Mutating a nanobody against a bacterial DUF1454 protein

The target is a bacterial protein containing a DUF1454 domain, and the sequence used here may be only part of it. The site of interest combines strands and loops with a short stretch of helix, and it carries charged, polar and hydrophobic side chains.

Target sequence: MNAVKKTALAALTAGCTLLPVTPVAAGDAVLIPIPCPPETLWLQADAPAFGITIPVMREQFNRNNPSLPLREYKVVASNDITASYLRAATRISPYIYSSAILERDSEKIKSLQLTLLPGADSAAEKTNRALMLAYIKALIIQFEPTLNKNNIDAALSRALATDFKTGTYASQFGALRYLLVVDDKNGVTFAIEPIKLSLSNSDTAQ

The binder is a nanobody, a single antibody domain with three variable loops (CDR1, CDR2 and CDR3) on a supporting framework. Residues are numbered sequentially along each chain, without an antibody numbering scheme.

Starting nanobody: QVQLVESGGGLVQAGGSLRLSCAASGSISSINSMGWYRQAPGKQRELVAAIFSGGSTQYADSVKGRFTLSRDNAKNTVYLQMNSLKPEDTAVYYCNVLFYAAYWGQGTQVTVSS

Structure prediction before any mutation:
């Protein structure tokens, strides 16, 4: 059947939601552009958190990845003291840092991020990108230990081969949301975030 | 609106000194967690000096012993004293809230001639 299955379906439905587009064959995760700043996802009043805090995550990560240590995270400044979240961060190298968005009261992780500072193409930048990717892979395995490692490697190789323009890109790979934020002023940020499940909310009438 | 303004750059001969200033204006909530970064042409931006909320400092190995961070809370300003400057210190220098991407300014140029 002439499957002129519509590219019209990619009709740019608005908002900050991940909408399914034409799936990439074989269930491969694909980073697709989204039209909103990434912070809008965790600023929502009902945005979920992982069930763990930074000290718990860090202890587990460092035990499993002794060659990729995470130092103690420290709370960093915020412009909005009334915000329902805290930001904490730690240095990995002069070129790479990790940050986390935390629930203010419980300090559970709403978003766990890695940022590679901006740079030019050079041999040193290649080395820094490789270190960034090693941390990315280790974080994916930490948060989704049941994922097939070959699928993780394939997704990372595909992302590395992609020339992303400035923007925010999202993928649901496994059970979580993954973001890539590309910005010529701020560098490249990768984030792992929980997804809100709306199973219980369907009890309200409609 | 939040602005961070770098100043104090310039041209200096090797072995010389400069003092960079980072003044915060607008509704920035804290200068207590600030970093100085630099980017040379064709190089990646790097963190060179950091001051944390408790006042502790950290420095990149390439600048330890030569660069000193200080803070003046009354002026809402952070300083980077750069001594014994080398040609490889030539870069645009930026200040920002430590490990936070939202407030990059234009930076201040430091050029060290041999």
């Amino acid at each position: 059947m002439n499957a002129v299955k519509k590219t019209a379906l990619a009709a740019l439905t608005a908002g900050c939601t991940l909408l399914p587009v034409t799936p990439v064959a074989a269930g491969d995760a694909v980073l697709i552009p989204i039209p909103c700043p990434p912070e809008t996802l965790w600023l929502q009043a009902d945005a979920p958190a992982f069930g763990i805090t930074i000290p718990v995550m860090r202890e587990q990560f460092n035990r499993n990845n002794p060659s990729l240590p995470l130092r103690e995270y420290k709370v960093v400044a915020s412009n909005d003291i009334t915000a329902s979240y805290l930001r904490a961060a730690t240095r990995i190298s002069p070129y790479i840092y990790s940050s986390a968005i935390l629930e203010r009261d419980s300090e559970k992780i709403k978003s766990l991020q890695l940022t590679l500072l901006p740079g030019a193409d050079s041999a040193a930048e290649k080395t820094n990108r490789a270190l960034m990717l090693a941390y990315i892979k280790a974080l994916i395995i930490q948060f989704e230990p049941t994922l097939n490692k070959n699928n993780i490697d394939a997704a990372l190789s595909r992302a590395l081969a992609t020339d992303f323009k400035t923007g925010t890109y999202a993928s649901q790979f496994g059970a979580l949301r993954y973001l890539l934020v590309v910005d010529d002023k701020n560098g490249v940020t990768f984030a792992i975030e929980p997804i809100k499940l709306s199973l219980s909310n369907s009890d309200t009438a409609q | 609106q939040v602005q961070l303004v770098e100043s104090g750059g310039g041209l200096v001969q090797a072995g010389g000194s400069l003092r960079l200033s980072c003044a915060a204006s607008g509704s920035i909530s804290s200068i207590n967690s600030m970093g100085w970064y630099r980017q040379a042409p064709g190089k990646q931006r790097e963190l060179v000096a950091a001051i944390f909320s408790g006042g502790s400092t950290q420095y990149a190995d390439s600048v330890k012993g030569r660069f000193t961070l200080s803070r003046d809370n009354a002026k809402n300003t952070v300083y980077l004293q750069m001594n014994s400057l080398k040609p490889e210190d030539t870069a645009v220098y930026y200040c920002n809230v430590l490990f936070y991407a939202a407030y990059w300014g234009q930076g201040t140029q430091v050029t060290v001639s041999s």

All structures here are computed, and every statement about binding is a prediction drawn from a modeled interface, with nothing measured. Each design adds one mutation to the working design, the best so far, and is compared with it. We begin with the starting nanobody, which cannot be placed reliably on the target.

Changing Phe99 to Gly, in the nanobody's CDR3, is predicted to weaken binding. Glycine removes an aromatic ring and loosens the backbone, but neither version has a dependable pose, so no lost contact can be blamed.

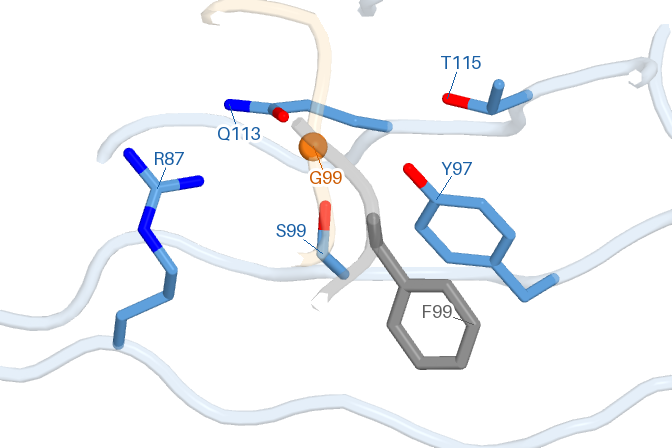
Phe99 to Gly near target Arg87, Tyr97 and Ser99, with the old binder laid onto the new pose; old side chains are gray, new ones orange and target residues blue. Only one of the repeated predictions is pictured each time, with dashes for its possible hydrogen bonds; the text goes by what most predictions agree on, which may be fewer bonds.

With Ser27 to Met in CDR1, predicted binding is reduced. A small polar side chain becomes a long hydrophobic one. Both placements are uncertain, so contacts cannot explain the result.

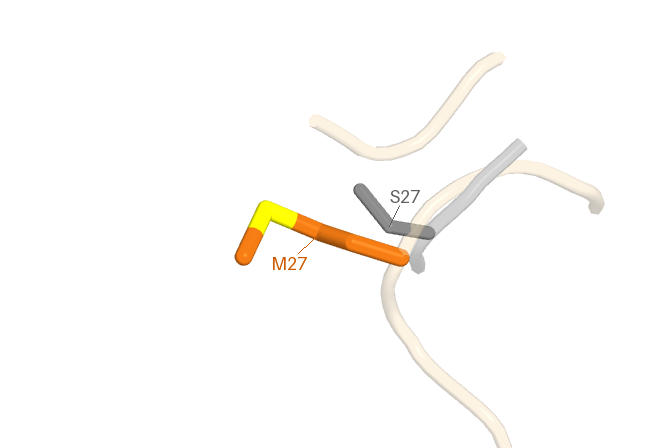
Ser27 to Met, with the old binder laid onto the new pose and no target residue close enough to draw.

Ser53 to Glu, in CDR2, is predicted to strengthen binding. The nanobody now takes up a credible pose, in which Glu53 hydrogen-bonds to target Ser78. The longer side chain may reach a partner that serine cannot. This becomes the working design.

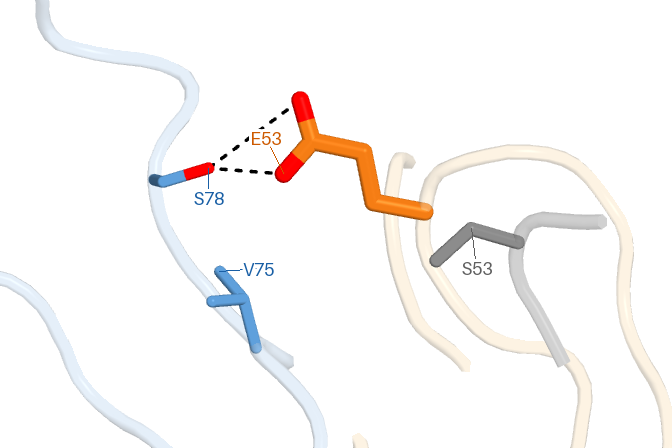
Ser53 to Glu, shown with target Val75 and Ser78.

Tyr59 to Lys, also in CDR2, is predicted to weaken binding greatly. Tyr59 only grazes target Arg91, yet the lysine version has no reliable pose. A positive charge may be unwelcome near that arginine, or the ring may support the nanobody's own structure.

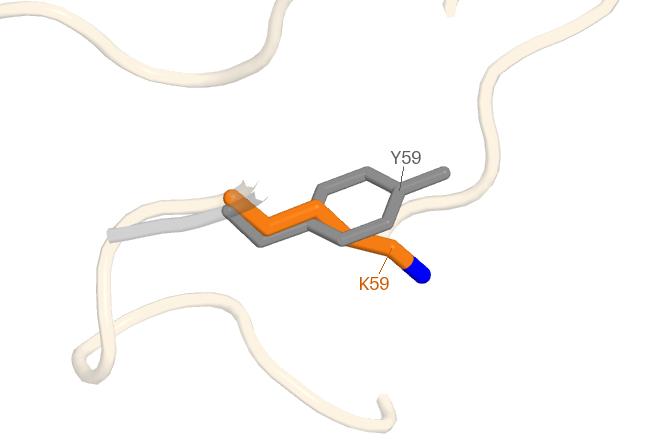
Tyr59 to Lys, with the variant laid onto the earlier pose and no target residue near enough to draw.

When CDR1 takes Ser33 to Thr, predicted binding is sharply reduced. Ser33 rests against target Val76 and hydrogen-bonds to its backbone. Threonine keeps the hydroxyl and adds only a methyl group, so the loss of a clear pose suggests very little spare room.

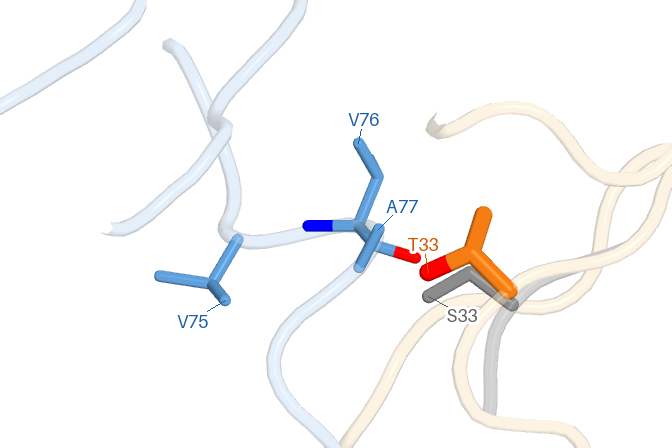
Ser33 to Thr, laid onto the earlier pose beside target Val75, Val76 and Ala77.

Phe52 to Tyr in CDR2 is predicted to weaken binding substantially. The phenylalanine ring lies against target Lys74 and Val76, and with tyrosine the placement becomes uncertain. The added hydroxyl may be too bulky or too polar for this spot.

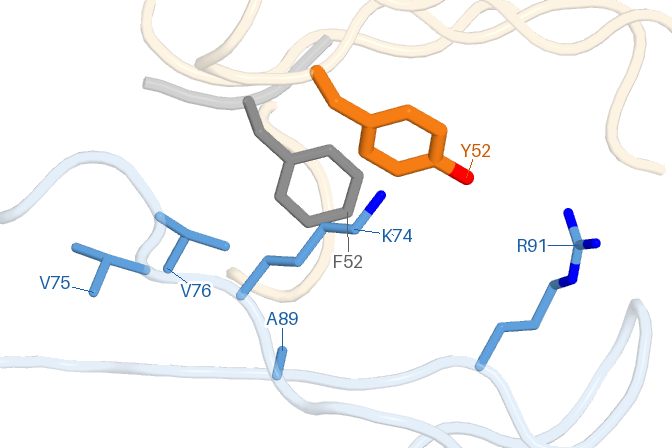
Phe52 to Tyr among target Lys74, Val75, Val76, Ala89 and Arg91.

For Phe99 to Trp, predicted binding is much reduced. In the working design, Phe99 sits against target Ala89, Thr90, Arg91 and Tyr97. Tryptophan gives no trustworthy pose, perhaps because its double ring does not fit the same space.

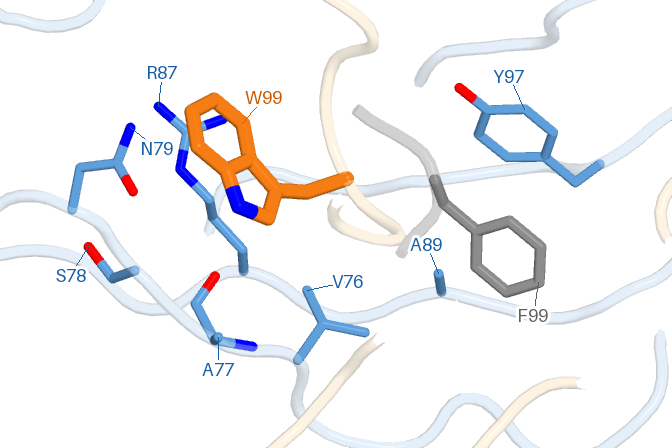
Phe99 to Trp, with target residues including Arg87, Ala89 and Tyr97.

Ser33 to Tyr is predicted to weaken binding. A large ring replaces the serine that touches and hydrogen-bonds to target Val76, and no clear pose remains. Crowding is plausible again, though the contacts do not explain why the drop is smaller than with threonine.

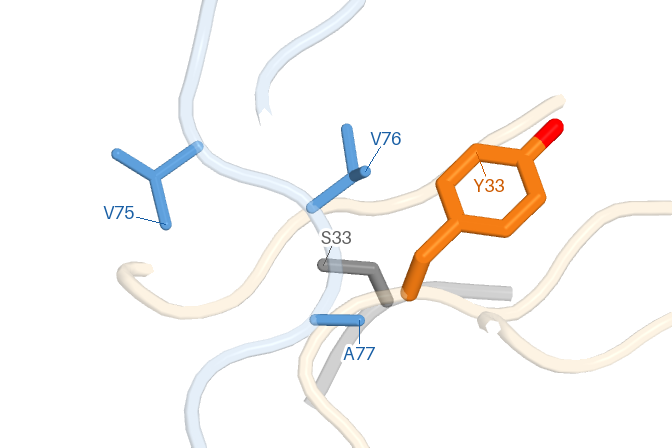
Ser33 to Tyr, overlaid on the earlier pose with target Val75, Val76 and Ala77.

With Phe52 to Leu, predicted binding is greatly reduced. Leucine is still hydrophobic, but the modeled complex loses its definition. The contact with target Lys74 and Val76 seems to depend on the flat ring's shape as well as its oily character.

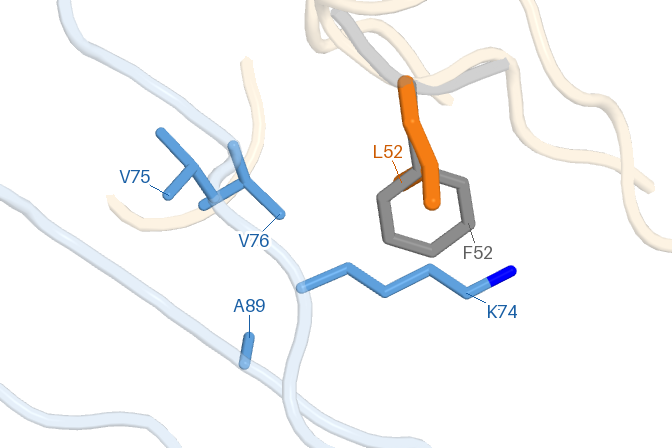
Phe52 to Leu, laid onto the earlier pose near target Lys74, Val76 and Ala89.

Phe52 to Asp is predicted to weaken binding severely. An acid could in principle pair with target Lys74, but no reliable pose emerges. Aspartate probably cannot replace the ring's nonpolar contact with that lysine and with Val76.

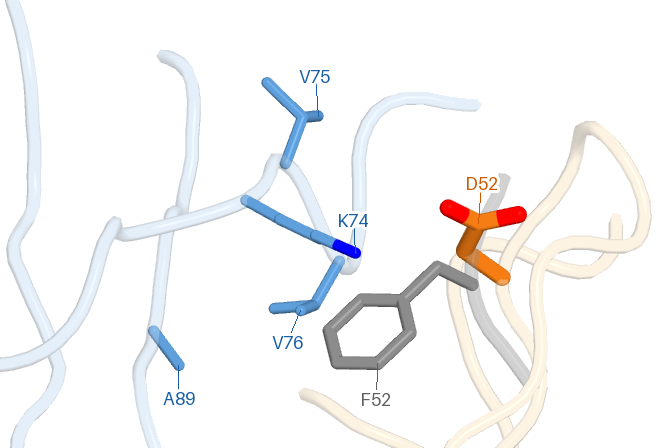
Phe52 to Asp, set on the earlier pose beside target Lys74, Val76 and Ala89.

Gln58 to Asp, in CDR2, is predicted to strengthen binding greatly. Glutamine only brushes target Lys74 and Arg91, whereas aspartate forms salt bridges with target Arg71 and Arg91. A carboxylate complements these two positive side chains as a neutral amide cannot, which likely accounts for the gain. The working design now carries Glu53 and Asp58.

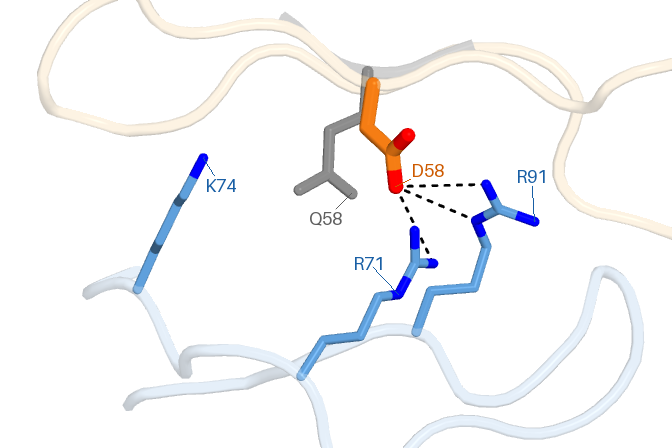
Gln58 to Asp, with target Arg71, Lys74 and Arg91.

After Ser33 to Ile, predicted binding is sharply reduced. Ser33 still lies against target Val76 in the working design, and isoleucine might seem a natural partner for a valine. The variant has no dependable pose, however, which again suggests that space is limiting.

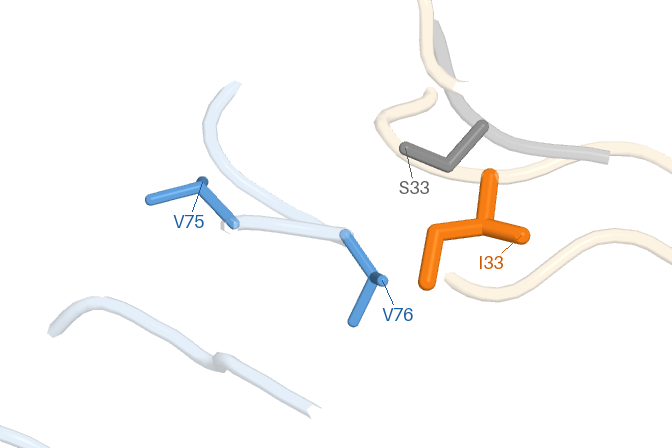
Ser33 to Ile, laid onto the earlier pose next to target Val75 and Val76.

With Phe99 to Asp, predicted binding is improved. The ring's contacts with target Ala89, Thr90, Arg91 and Tyr97 give way to packing and a salt bridge with target Arg87, while the backbone of Asp99 hydrogen-bonds to Tyr97. Elsewhere, nanobody Tyr100 moves from target Arg87 to Val181, and nanobody Arg45 gains a hydrogen bond to the backbone of target Lys185. The charge pair and these adjustments appear to outweigh the lost ring, a compensation that glycine could not offer in the same way. Asp99 joins Glu53 and Asp58 in the working design.

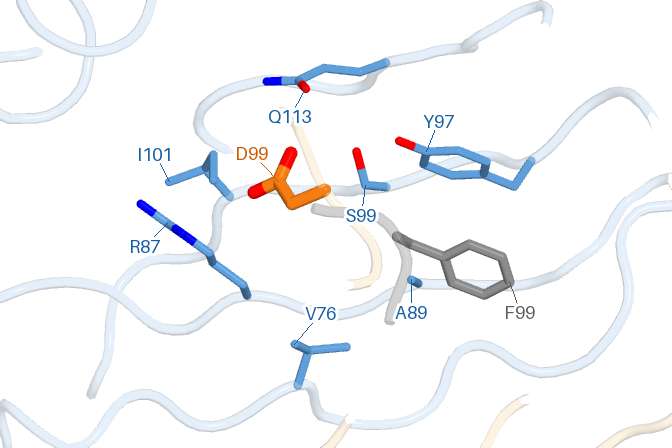
Phe99 to Asp, with target residues including Arg87, Ala89 and Tyr97.

Asp58 to His is predicted to weaken binding greatly. The salt bridges to target Arg71 and Arg91 disappear, and the nanobody adopts a different pose, with His58 against target Pro94 and Tyr95. This suggests that the negative charge helps set the binder's orientation.

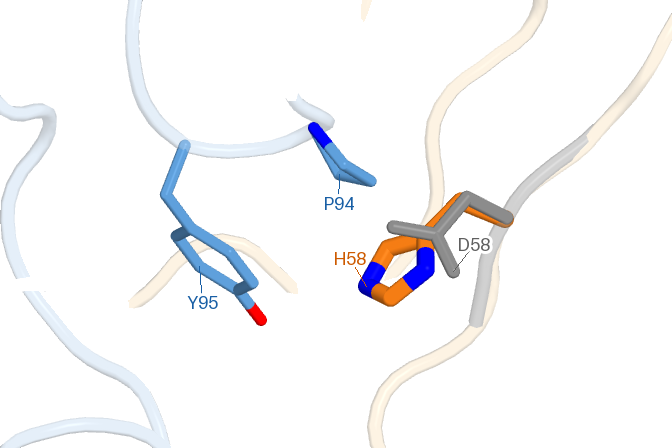
Asp58 to His near target Pro94 and Tyr95, with the old binder laid onto the new pose.

For Ser33 to Asn, predicted binding is much reduced. Asparagine touches target Val76 just as serine does. Further away, nanobody Tyr100 gains a hydrogen bond to target Trp42, and nanobody Trp104 loses its packing against target Lys185. The larger side chain may nudge the whole interface, but these changes do not clearly explain so large a drop.

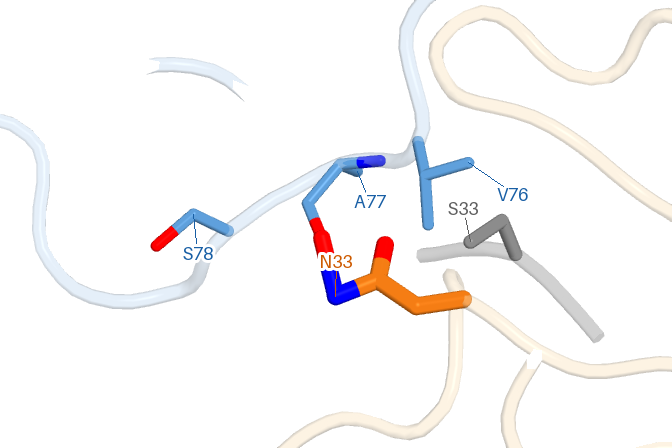
Ser33 to Asn, with target Val76, Ala77 and Ser78.

Asp58 to Met is predicted to weaken binding substantially. Methionine has no charge to offer target Arg71 and Arg91, and the pose becomes uncertain. As with histidine, losing the carboxylate is the likely cause.

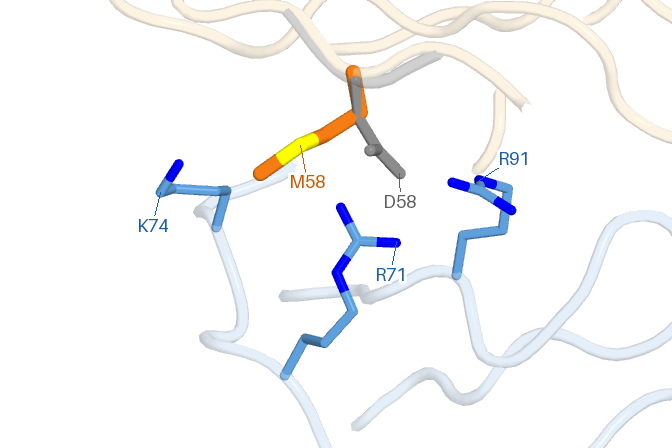
Asp58 to Met, laid onto the earlier pose with target Arg71, Lys74 and Arg91.

With Ser33 to Phe, predicted binding is greatly reduced. A bulky ring replaces the small side chain next to target Val76, and the nanobody can no longer be placed reliably, consistent with a tight fit at this position.

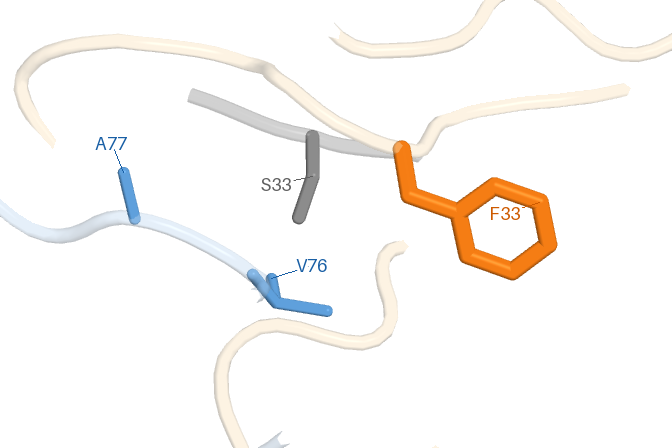
Ser33 to Phe, overlaid on the earlier pose beside target Val76 and Ala77.

The best design overall carries Ser53 to Glu, Gln58 to Asp and Phe99 to Asp. Its predicted binding is greatly improved over the starting nanobody, and its interface is modeled with confidence.

Final nanobody: QVQLVESGGGLVQAGGSLRLSCAASGSISSINSMGWYRQAPGKQRELVAAIFEGGSTDYADSVKGRFTLSRDNAKNTVYLQMNSLKPEDTAVYYCNVLDYAAYWGQGTQVTVSS

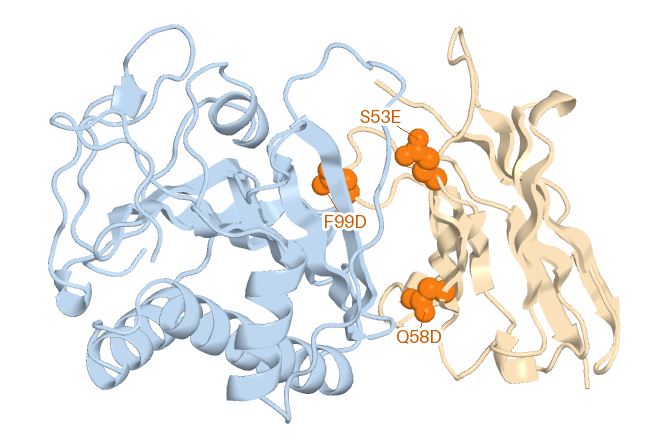
The final complex, with the target in pale blue, the nanobody in pale orange and the mutated side chains as orange spheres.

The predictions favor a binder that places acids against this target's arginines. Nanobody Asp58, pairing with target Arg71 and Arg91, has the strongest support: introducing it brings the largest predicted gain, and both replacements lose heavily. Asp99 adds a second charge pair at target Arg87. Glu53 is also favored, although its hydrogen bond to target Ser78 is not among the final contacts, so its lasting role is less clear.

Around target Val76, the predictions favor a close fit, with a small serine at nanobody position 33 and a plain phenylalanine ring at 52. Nanobody Leu98 also touches that valine, and Asn32 meets target Ala77 and Asn79. Tyr59 is worth keeping, and its backbone hydrogen-bonds to target Arg91 in the final model.

The framework supplies much of the remaining interface. Nanobody Tyr37 and Gln44 through Leu47 cover target Pro94, Tyr95 and Leu117 through Gly119, while Trp104 meets target Lys185 and Asn186. None of these positions is mutated here, so their preferences remain untested.

The changes to avoid, according to the predictions, are enlarging Ser33, altering the ring at 52, removing the negative charge at 58 and putting lysine at 59. Methionine at 27 and glycine or tryptophan at 99 are also disfavored. Acids appear to help where they can reach a suitable partner, but not in place of the ring that covers target Val76.